# Mutating a nanobody against MJ0123

The target is the uncharacterized protein MJ0123 from Methanocaldococcus jannaschii.

Target sequence: MKINENKKDIKDIVNEILISLNINESINIEIKPMKQKIASFSFKTKTLRLNKYVVENFDEELLHYIILHELIHFKIKSINHGIKFENELRNYFSKNECDEIELKIIQKLI

Starting nanobody, numbered sequentially rather than by an antibody scheme: DVQLVESGGGLVQAGGSLRLSCAASGFTISSYIMYWGRQAPGKGREWVSGILSSSGETAYASSVKGRFTISRDNAKNTLYLQMNNLKPEDTALYYCARGGSVFENFDGLDYWGQGTQVTVSS

Predicted structure:
């Protein structure tokens, strides 16, 4: 029996998304307990921060979506969820697909 | 001034039906994922059902599928939960909630109501 062969390291997921978004800058990755958020990105330190519970308990589909969301903010240099953010996100997911994924996230957090 | 106000709970015998309503104000319900959750005494919150903003597609927890139906009336800005064939295990405080950004509030929903009690006697 193959153990966990379909599981990717979190750094591999991050690198794939950086490449897909055409981001050539290096970033820091932190995985730690977080009370208020599933993820965050600090522009000042170029740090992607991921909730330890989320990294340990969510599957690759949900992790990909969460990381993509944060790295789109880095790509567009904005915290806003306006048209630039939406245009980038729609290159990857339809509105319905986003709704479905976010519902799965809510289900796992409750 | 977002508000969600649940109503329609009560005491009902097993096998019975109830219809819950959630009146929303301060926002348009069709623009958000809306859902029902419940919390039994001494237990954590449990997701019950959701309705997607864009497609209007519905989803259900396995424990209620086939018995519960979520719907919305966009003209009245109201969310509903039709509960049929109720079981004692369905006894809980039922609350509606607006799906917020999962990136803003890990521990919470964007907004939720005070809830309406459903008690199913055997």

All structures and binding outcomes here are computed predictions, not measurements.

## Mutant 1: F103L, E104D, N105V

All three mutations fall in the binder's CDR3 loop. Phe103 rests against the target's Ile38, Tyr65, Ile66 and His69, while Glu104 grazes target Gln36 and Lys37, and Asn105 grazes only Gln36.

This variant may well bind the target less tightly than the starting design, which stays the parent sequence, the base for new mutations. The mutant cannot be placed reliably on the target, so no contacts explain the loss.

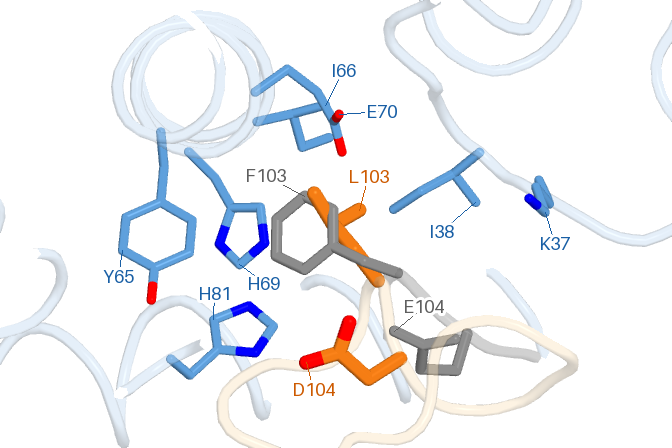
F103L and E104D, with old side chains in gray, new ones in orange, and target residues including Lys37, Ile38, Tyr65 and His69 in blue. The close-ups each come from a single predicted structure, whose polar contacts are dashed; the text follows the consensus of the predictions, so the two can differ.

## Mutant 2: I33K, F103I

Binder Ile33, in CDR1, lies against target Asp99 and becomes a lysine. Binder Phe103 trades its ring, set among target Ile38, Tyr65, Ile66 and His69, for a branched chain.

Together these mutations yield a looser predicted binder, and both are dropped. Again there is no trustworthy structure to inspect. Both mutants so far replace Phe103, but neither changes it alone.

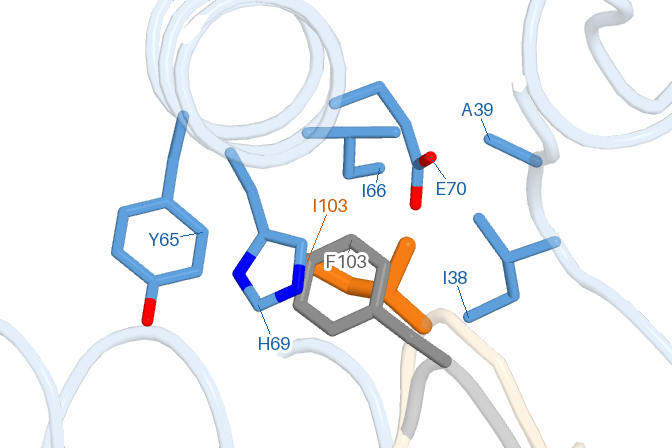
F103I, shown with target Ile38, Tyr65, Ile66, His69 and their neighbors.

## Mutant 3: S30R, E57L, N105L

Binder Ser30, in CDR1, makes no lasting contact. Glu57, in CDR2, sits close to the similarly charged target Glu100, and Asn105 just brushes target Gln36.

With these mutations, the binder is predicted to grip the target far better, and it becomes the parent sequence.

The nanobody shifts on the target. Its Leu57 lies against target Asp99 and Leu103. Its Leu105 takes over the role of Phe106, touching target Lys35 through Ile38 and Leu109 and making a backbone hydrogen bond with Gln36. Binder Arg30 finds no partner. Replacing charge repulsion with nonpolar packing at position 57 is a plausible source of the gain, though the rearranged CDR3 may contribute.

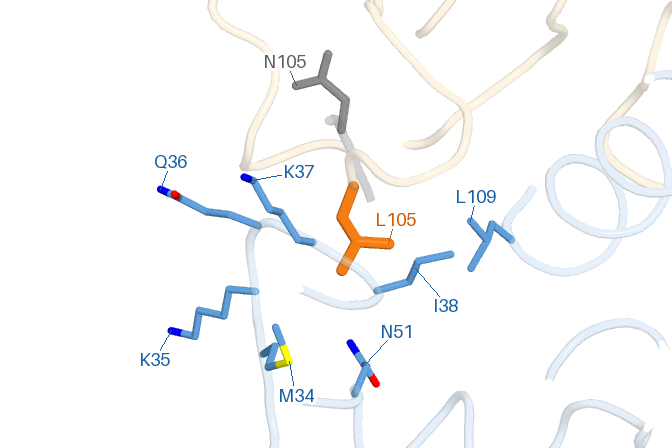
N105L, shown with target Met34 through Ile38, Asn51 and Leu109.

## Mutant 4: L57G, L109F

Binder Leu57 loses the side chain that touches target Asp99 and Leu103. The binder's own Leu109, a CDR3 residue without steady target contact, becomes phenylalanine.

Against the target, this variant is predicted to perform far worse than the parent sequence, so it is discarded. Gly57 hardly reaches target Leu103, and Phe109 stays off the interface. Lost CDR2 packing is a likely cause, though the new ring could also disturb CDR3.

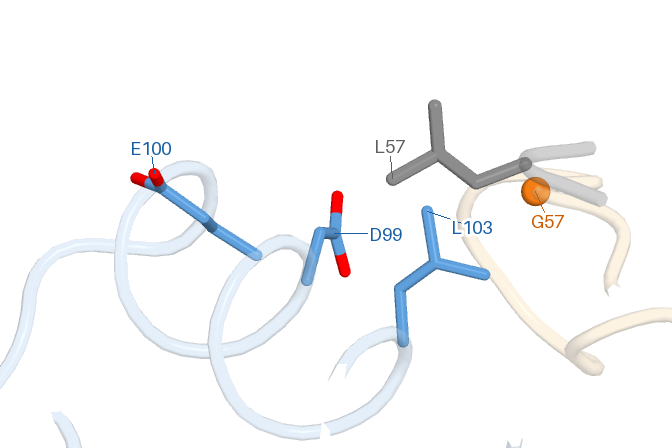
L57G, shown with target Asp99, Glu100 and Leu103.

## Mutant 5: G99A, F106P

In the parent sequence, neither Gly99 nor Phe106 of the binder's CDR3 touches the target consistently.

Grafting these mutations onto the parent sequence slightly improves its modelled grip, and both are carried forward. Binder Pro106 meets target Leu109, and binder Tyr35 gains contact with target Ile110. Alanine and proline both restrict the backbone more than the residues they replace, so a steadier loop may help.

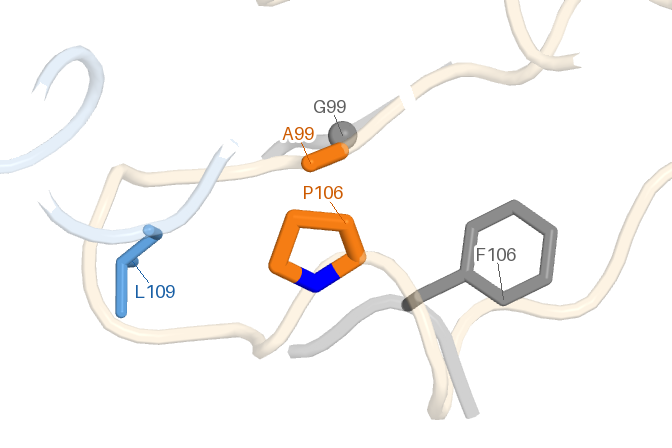
F106P and G99A, shown with target Leu109.

## Mutant 6: I33V, S54G

Binder Ile33 now leans on target Ile106, while Ser54, in CDR2, hydrogen bonds to target Lys95. Both become smaller.

Applied to this binder, the pair yields slightly tighter predicted binding and joins the parent sequence. Val33 only skims target Ile106 and Gly54 loses the hydrogen bond, but binder Ala59 gains contact with Ile106. The smaller residues may let CDR2 settle closer, although their own contacts do not explain the gain.

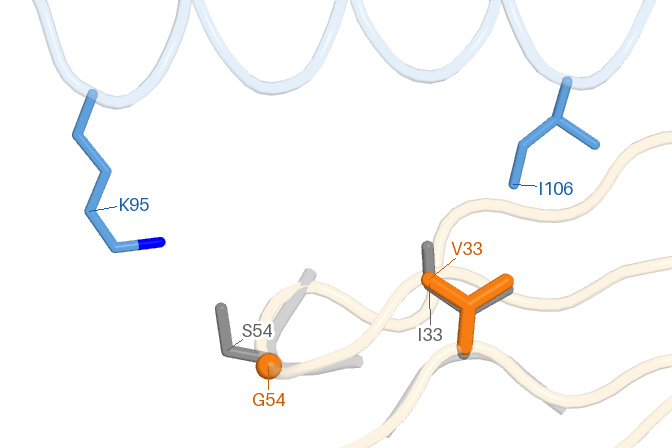
I33V and S54G, shown with target Lys95 and Ile106.

## Mutant 7: S55R, L105N

Binder Ser55, in CDR2, touches target Asp99. Binder Leu105 runs along target Lys35 through Ile38, bonding backbone to backbone with Gln36.

This variant may well bind the target as tightly as the parent sequence, which is retained. Arg55 forms a salt bridge with target Asp99. Asn105 keeps the Gln36 bond and adds one to the backbone of target Lys35, but leaves Ile38. Either gains and losses cancel, or the backbone bond matters more here than the leucine side chain.

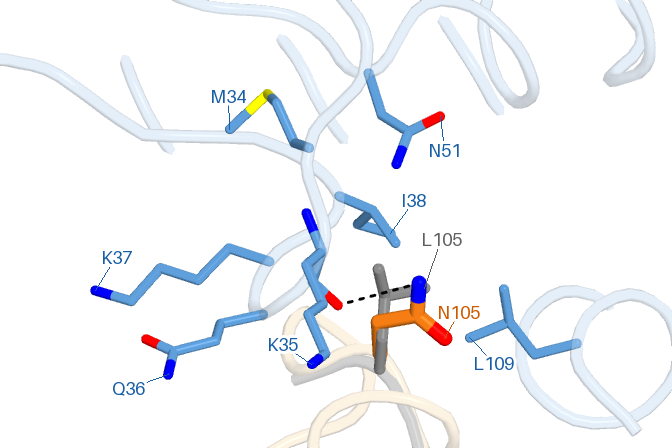
L105N, shown with target Met34 through Ile38, Asn51 and Leu109.

## Mutant 8: I29L, G54E, P106Q

Binder Ile29, in CDR1, and Gly54 have no stable partners on the target, whereas Pro106 touches target Leu109.

With these mutations, the binder is expected to grip the target about the same, and none is kept. No new side chain holds a contact, but binder Phe103 reaches target Glu70 and binder Asp107 reaches target Lys35. The proline's contact appears replaceable.

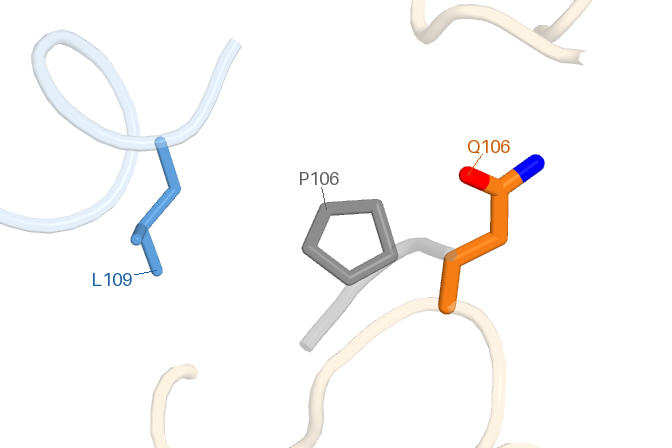
P106Q, shown with target Leu109.

## Mutant 9: V33I, L57G, E104D

Binder Val33 grazes target Ile106, Leu57 covers target Asp99 and Leu103, and Glu104 brushes target Gln36.

In the prediction, this variant performs slightly worse than the parent sequence and is set aside. Ile33 still only grazes its neighbor, Asp104 forms a salt bridge with target Lys37, and Gly57 again gives up most of the leucine's packing. Glycine at 57 is the probable liability. The penalty may be milder than in mutant 4 because the salt bridge compensates or because L109F is absent.

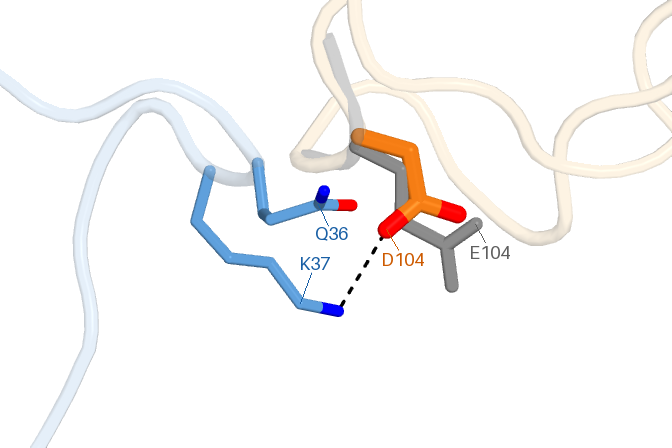
E104D, shown with target Gln36 and Lys37.

## Mutant 10: A59I, L105W

Two binder residues grow: Ala59, in CDR2 against target Ile106 and Gln107, and Leu105, alongside target Lys35 through Ile38.

Grafting both onto the parent sequence greatly loosens its predicted grip, so neither is kept. Yet Ile59 adds target Ile110, and Trp105 adds target Leu109 and hydrogen bonds to the backbone of Met34 and Lys37. Elsewhere, binder Trp47, Leu52 and Leu57 lose target Ile110, Glu102 and Asp99, respectively. The added bulk may pry apart packing that matters more than the new contacts.

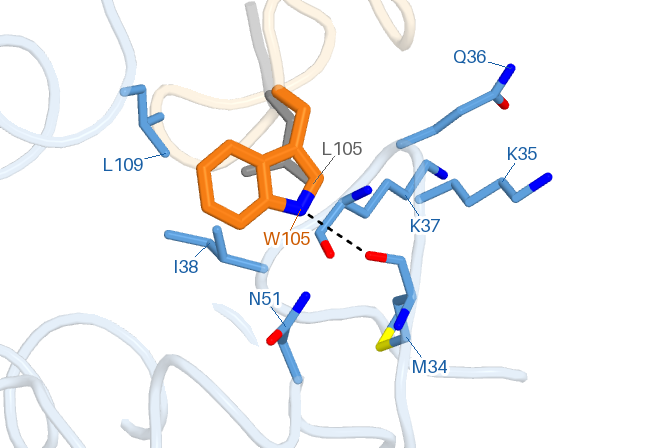
L105W, shown with target Met34 through Ile38, Asn51 and Leu109.

## Mutant 11: L57V, F103L, P106F

Binder Leu57 touches target Asp99 and Leu103, and Pro106 touches target Leu109. Binder Phe103 sits among target Ile38, Tyr65, Ile66 and His69, with a backbone hydrogen bond to Ile38.

These mutations yield a binder predicted to be equivalent to the parent sequence, which stays in place. Val57 preserves both contacts, while Phe106 holds none. The binder's new Leu103 loses target Tyr65 but keeps the rest, including the backbone bond. An aromatic ring therefore seems unnecessary at 103, at least in this background.

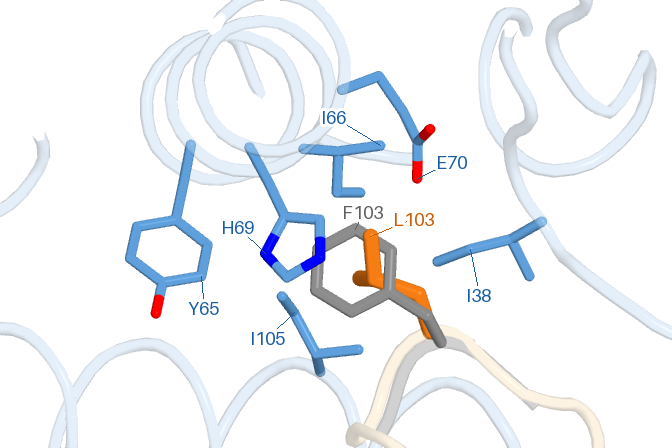
F103L, shown with target Ile38, Tyr65, Ile66, His69, Glu70 and Ile105.

## Mutant 12: I29L, R30S

Binder Ile29 and Arg30 are CDR1 neighbors, neither in steady contact with the target.

This variant may well bind just as tightly as the parent sequence, and it is not adopted. Leu29 and Ser30 also stay clear of the target, suggesting that S30R contributes little to the gain in mutant 3.

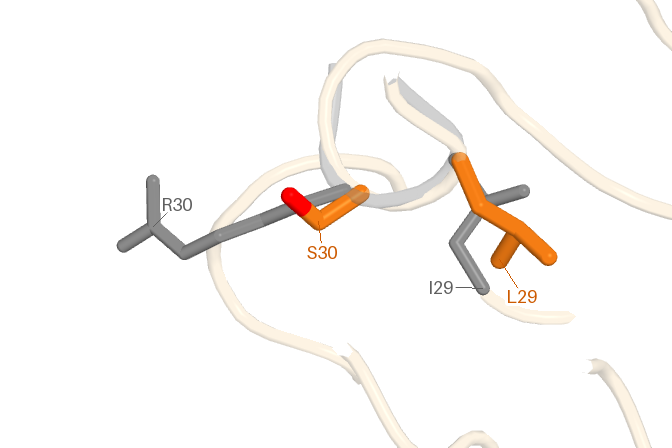
I29L and R30S, with no target residue near enough to draw.

## Mutant 13: R30S, G54S, A99G

Binder Arg30, Gly54 and Ala99 return to their starting identities. None has a lasting target contact in the parent sequence.

With these reversions, the binder is predicted to grip the target worse, and they are rejected. Ser54 only brushes target Lys95 and Asp99, and binder Ala59 loses target Ile106. Since mutant 12 tolerates R30S, the likelier cause is G54S, A99G or both, perhaps acting through loop shape.

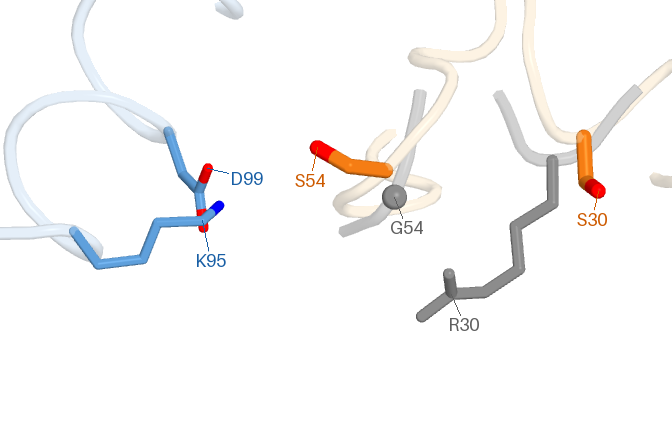
G54S and R30S, shown with target Lys95 and Asp99.

## Mutant 14: F103I, G108L

Binder Phe103 occupies the patch formed by target Ile38, Tyr65, Ile66 and His69. Further along CDR3, Gly108 lightly touches target Lys35 and Gln36.

Against the target, this variant is computed to perform far worse than the parent sequence and is dropped. Ile103 keeps the backbone bond but trades target Tyr65 for Ala39. Leu108 presses on target Lys35 and Gln36, while binder Ala59 loses target Ile106 and Gln107.

Mutant 11 loses the same contacts without penalty, so those losses are not a sufficient explanation. Isoleucine's branching next to the backbone may fit poorly, or position 108 may need glycine's small size and flexibility.

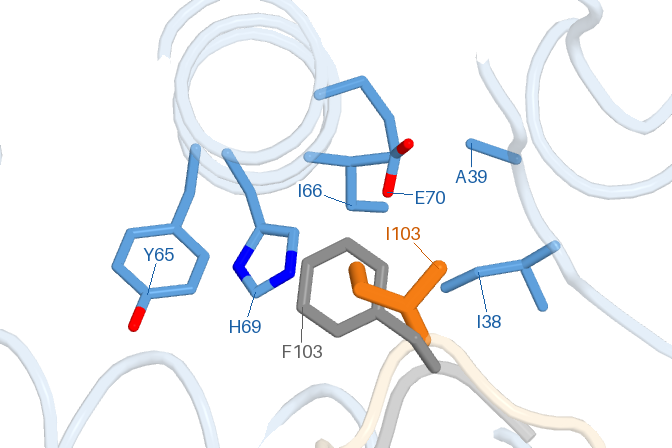
F103I, shown with target Ile38, Ala39, Tyr65, Ile66, His69 and Glu70.

## Mutant 15: R30S, P106F

Binder Arg30 has no steady partner, and Pro106 rests on target Leu109.

Grafting these reversions onto the parent sequence leaves its predicted grip unchanged, and they are not kept. Neither new residue holds a contact, while binder Phe103 and Asp107 gain target Glu70 and Lys35, respectively. Proline again looks dispensable, which hints that G99A is the more useful half of mutant 5.

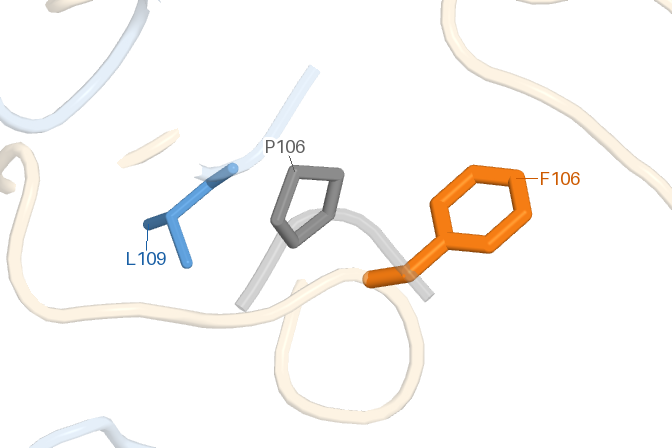
P106F, shown with target Leu109.

## Mutant 16: R30S, V33I, L57R

Binder Arg30 is off the interface, Val33 skims target Ile106, and Leu57 lies against target Asp99 and Leu103.

Applied together, these mutations yield a binder modelled as equivalent to the parent sequence, which is retained. Ser30 and Ile33 make no steady contact. Arg57 still touches target Leu103 and forms salt bridges with target Asp99 and Glu100. Arginine probably substitutes for leucine because its hydrocarbon stem supplies packing while its positive tip suits the acidic surroundings.

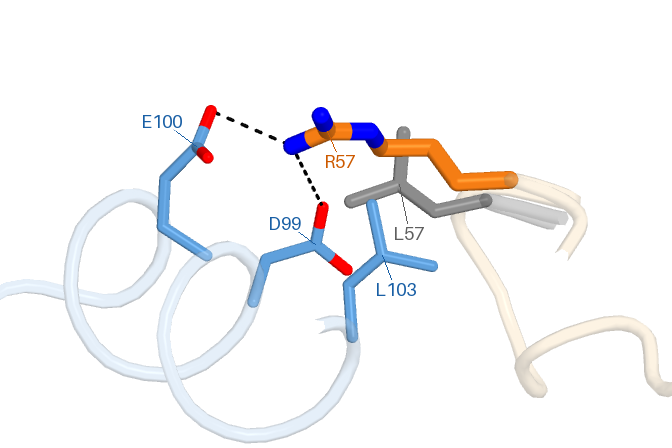
L57R, shown with target Asp99, Glu100 and Leu103.

## What this target wants from a binder

The best design is mutant 6, which carries S30R, I33V, S54G, E57L, G99A, N105L and F106P. It is predicted to bind far better than the starting nanobody, with a confidently modelled interface.

Final sequence: DVQLVESGGGLVQAGGSLRLSCAASGFTIRSYVMYWGRQAPGKGREWVSGILSGSGLTAYASSVKGRFTISRDNAKNTLYLQMNNLKPEDTALYYCARAGSVFELPDGLDYWGQGTQVTVSS

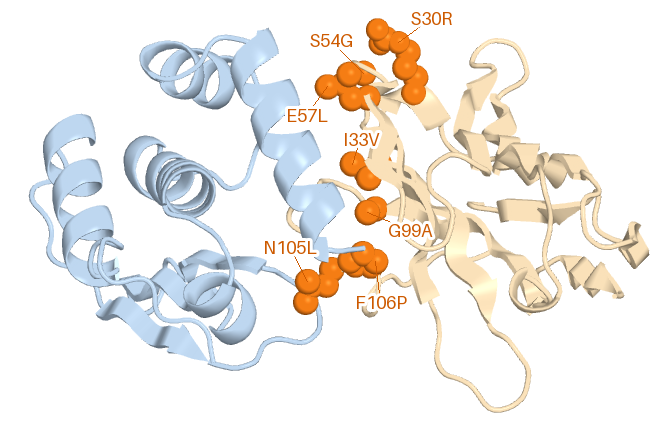
The whole final complex, with the target in pale blue, the binder in pale orange and side chains that differ from the start as orange spheres.

The predictions favor largely nonpolar packing along the target helix running from Asp99 toward Ile110. Binder Leu52, Leu57, Ala59 and Val102 cover it, Tyr35 and Trp47 meet target Ile110, and the backbone of Tyr60 hydrogen bonds to target Gln107. Position 57 does best with a side chain that reaches target Leu103 without repelling the nearby acids: leucine, valine and arginine all appear to serve.

In CDR3, the predictions favor phenylalanine at binder position 103, with leucine tolerated in the improved background, and leucine or possibly asparagine at 105. These positions also make backbone hydrogen bonds to target Ile38 and Gln36, respectively. Binder Gly54 and Ala99 are worth keeping together despite lacking direct contacts, while positions 29, 30 and 106 accept the alternatives tried.

The predictions argue against glutamate or glycine at binder position 57, isoleucine at 103, and added bulk at 59, 105 or 108, though each warning rests on mutants with several changes. They favor side chains that fit the existing packing over larger ones that simply touch more of the target.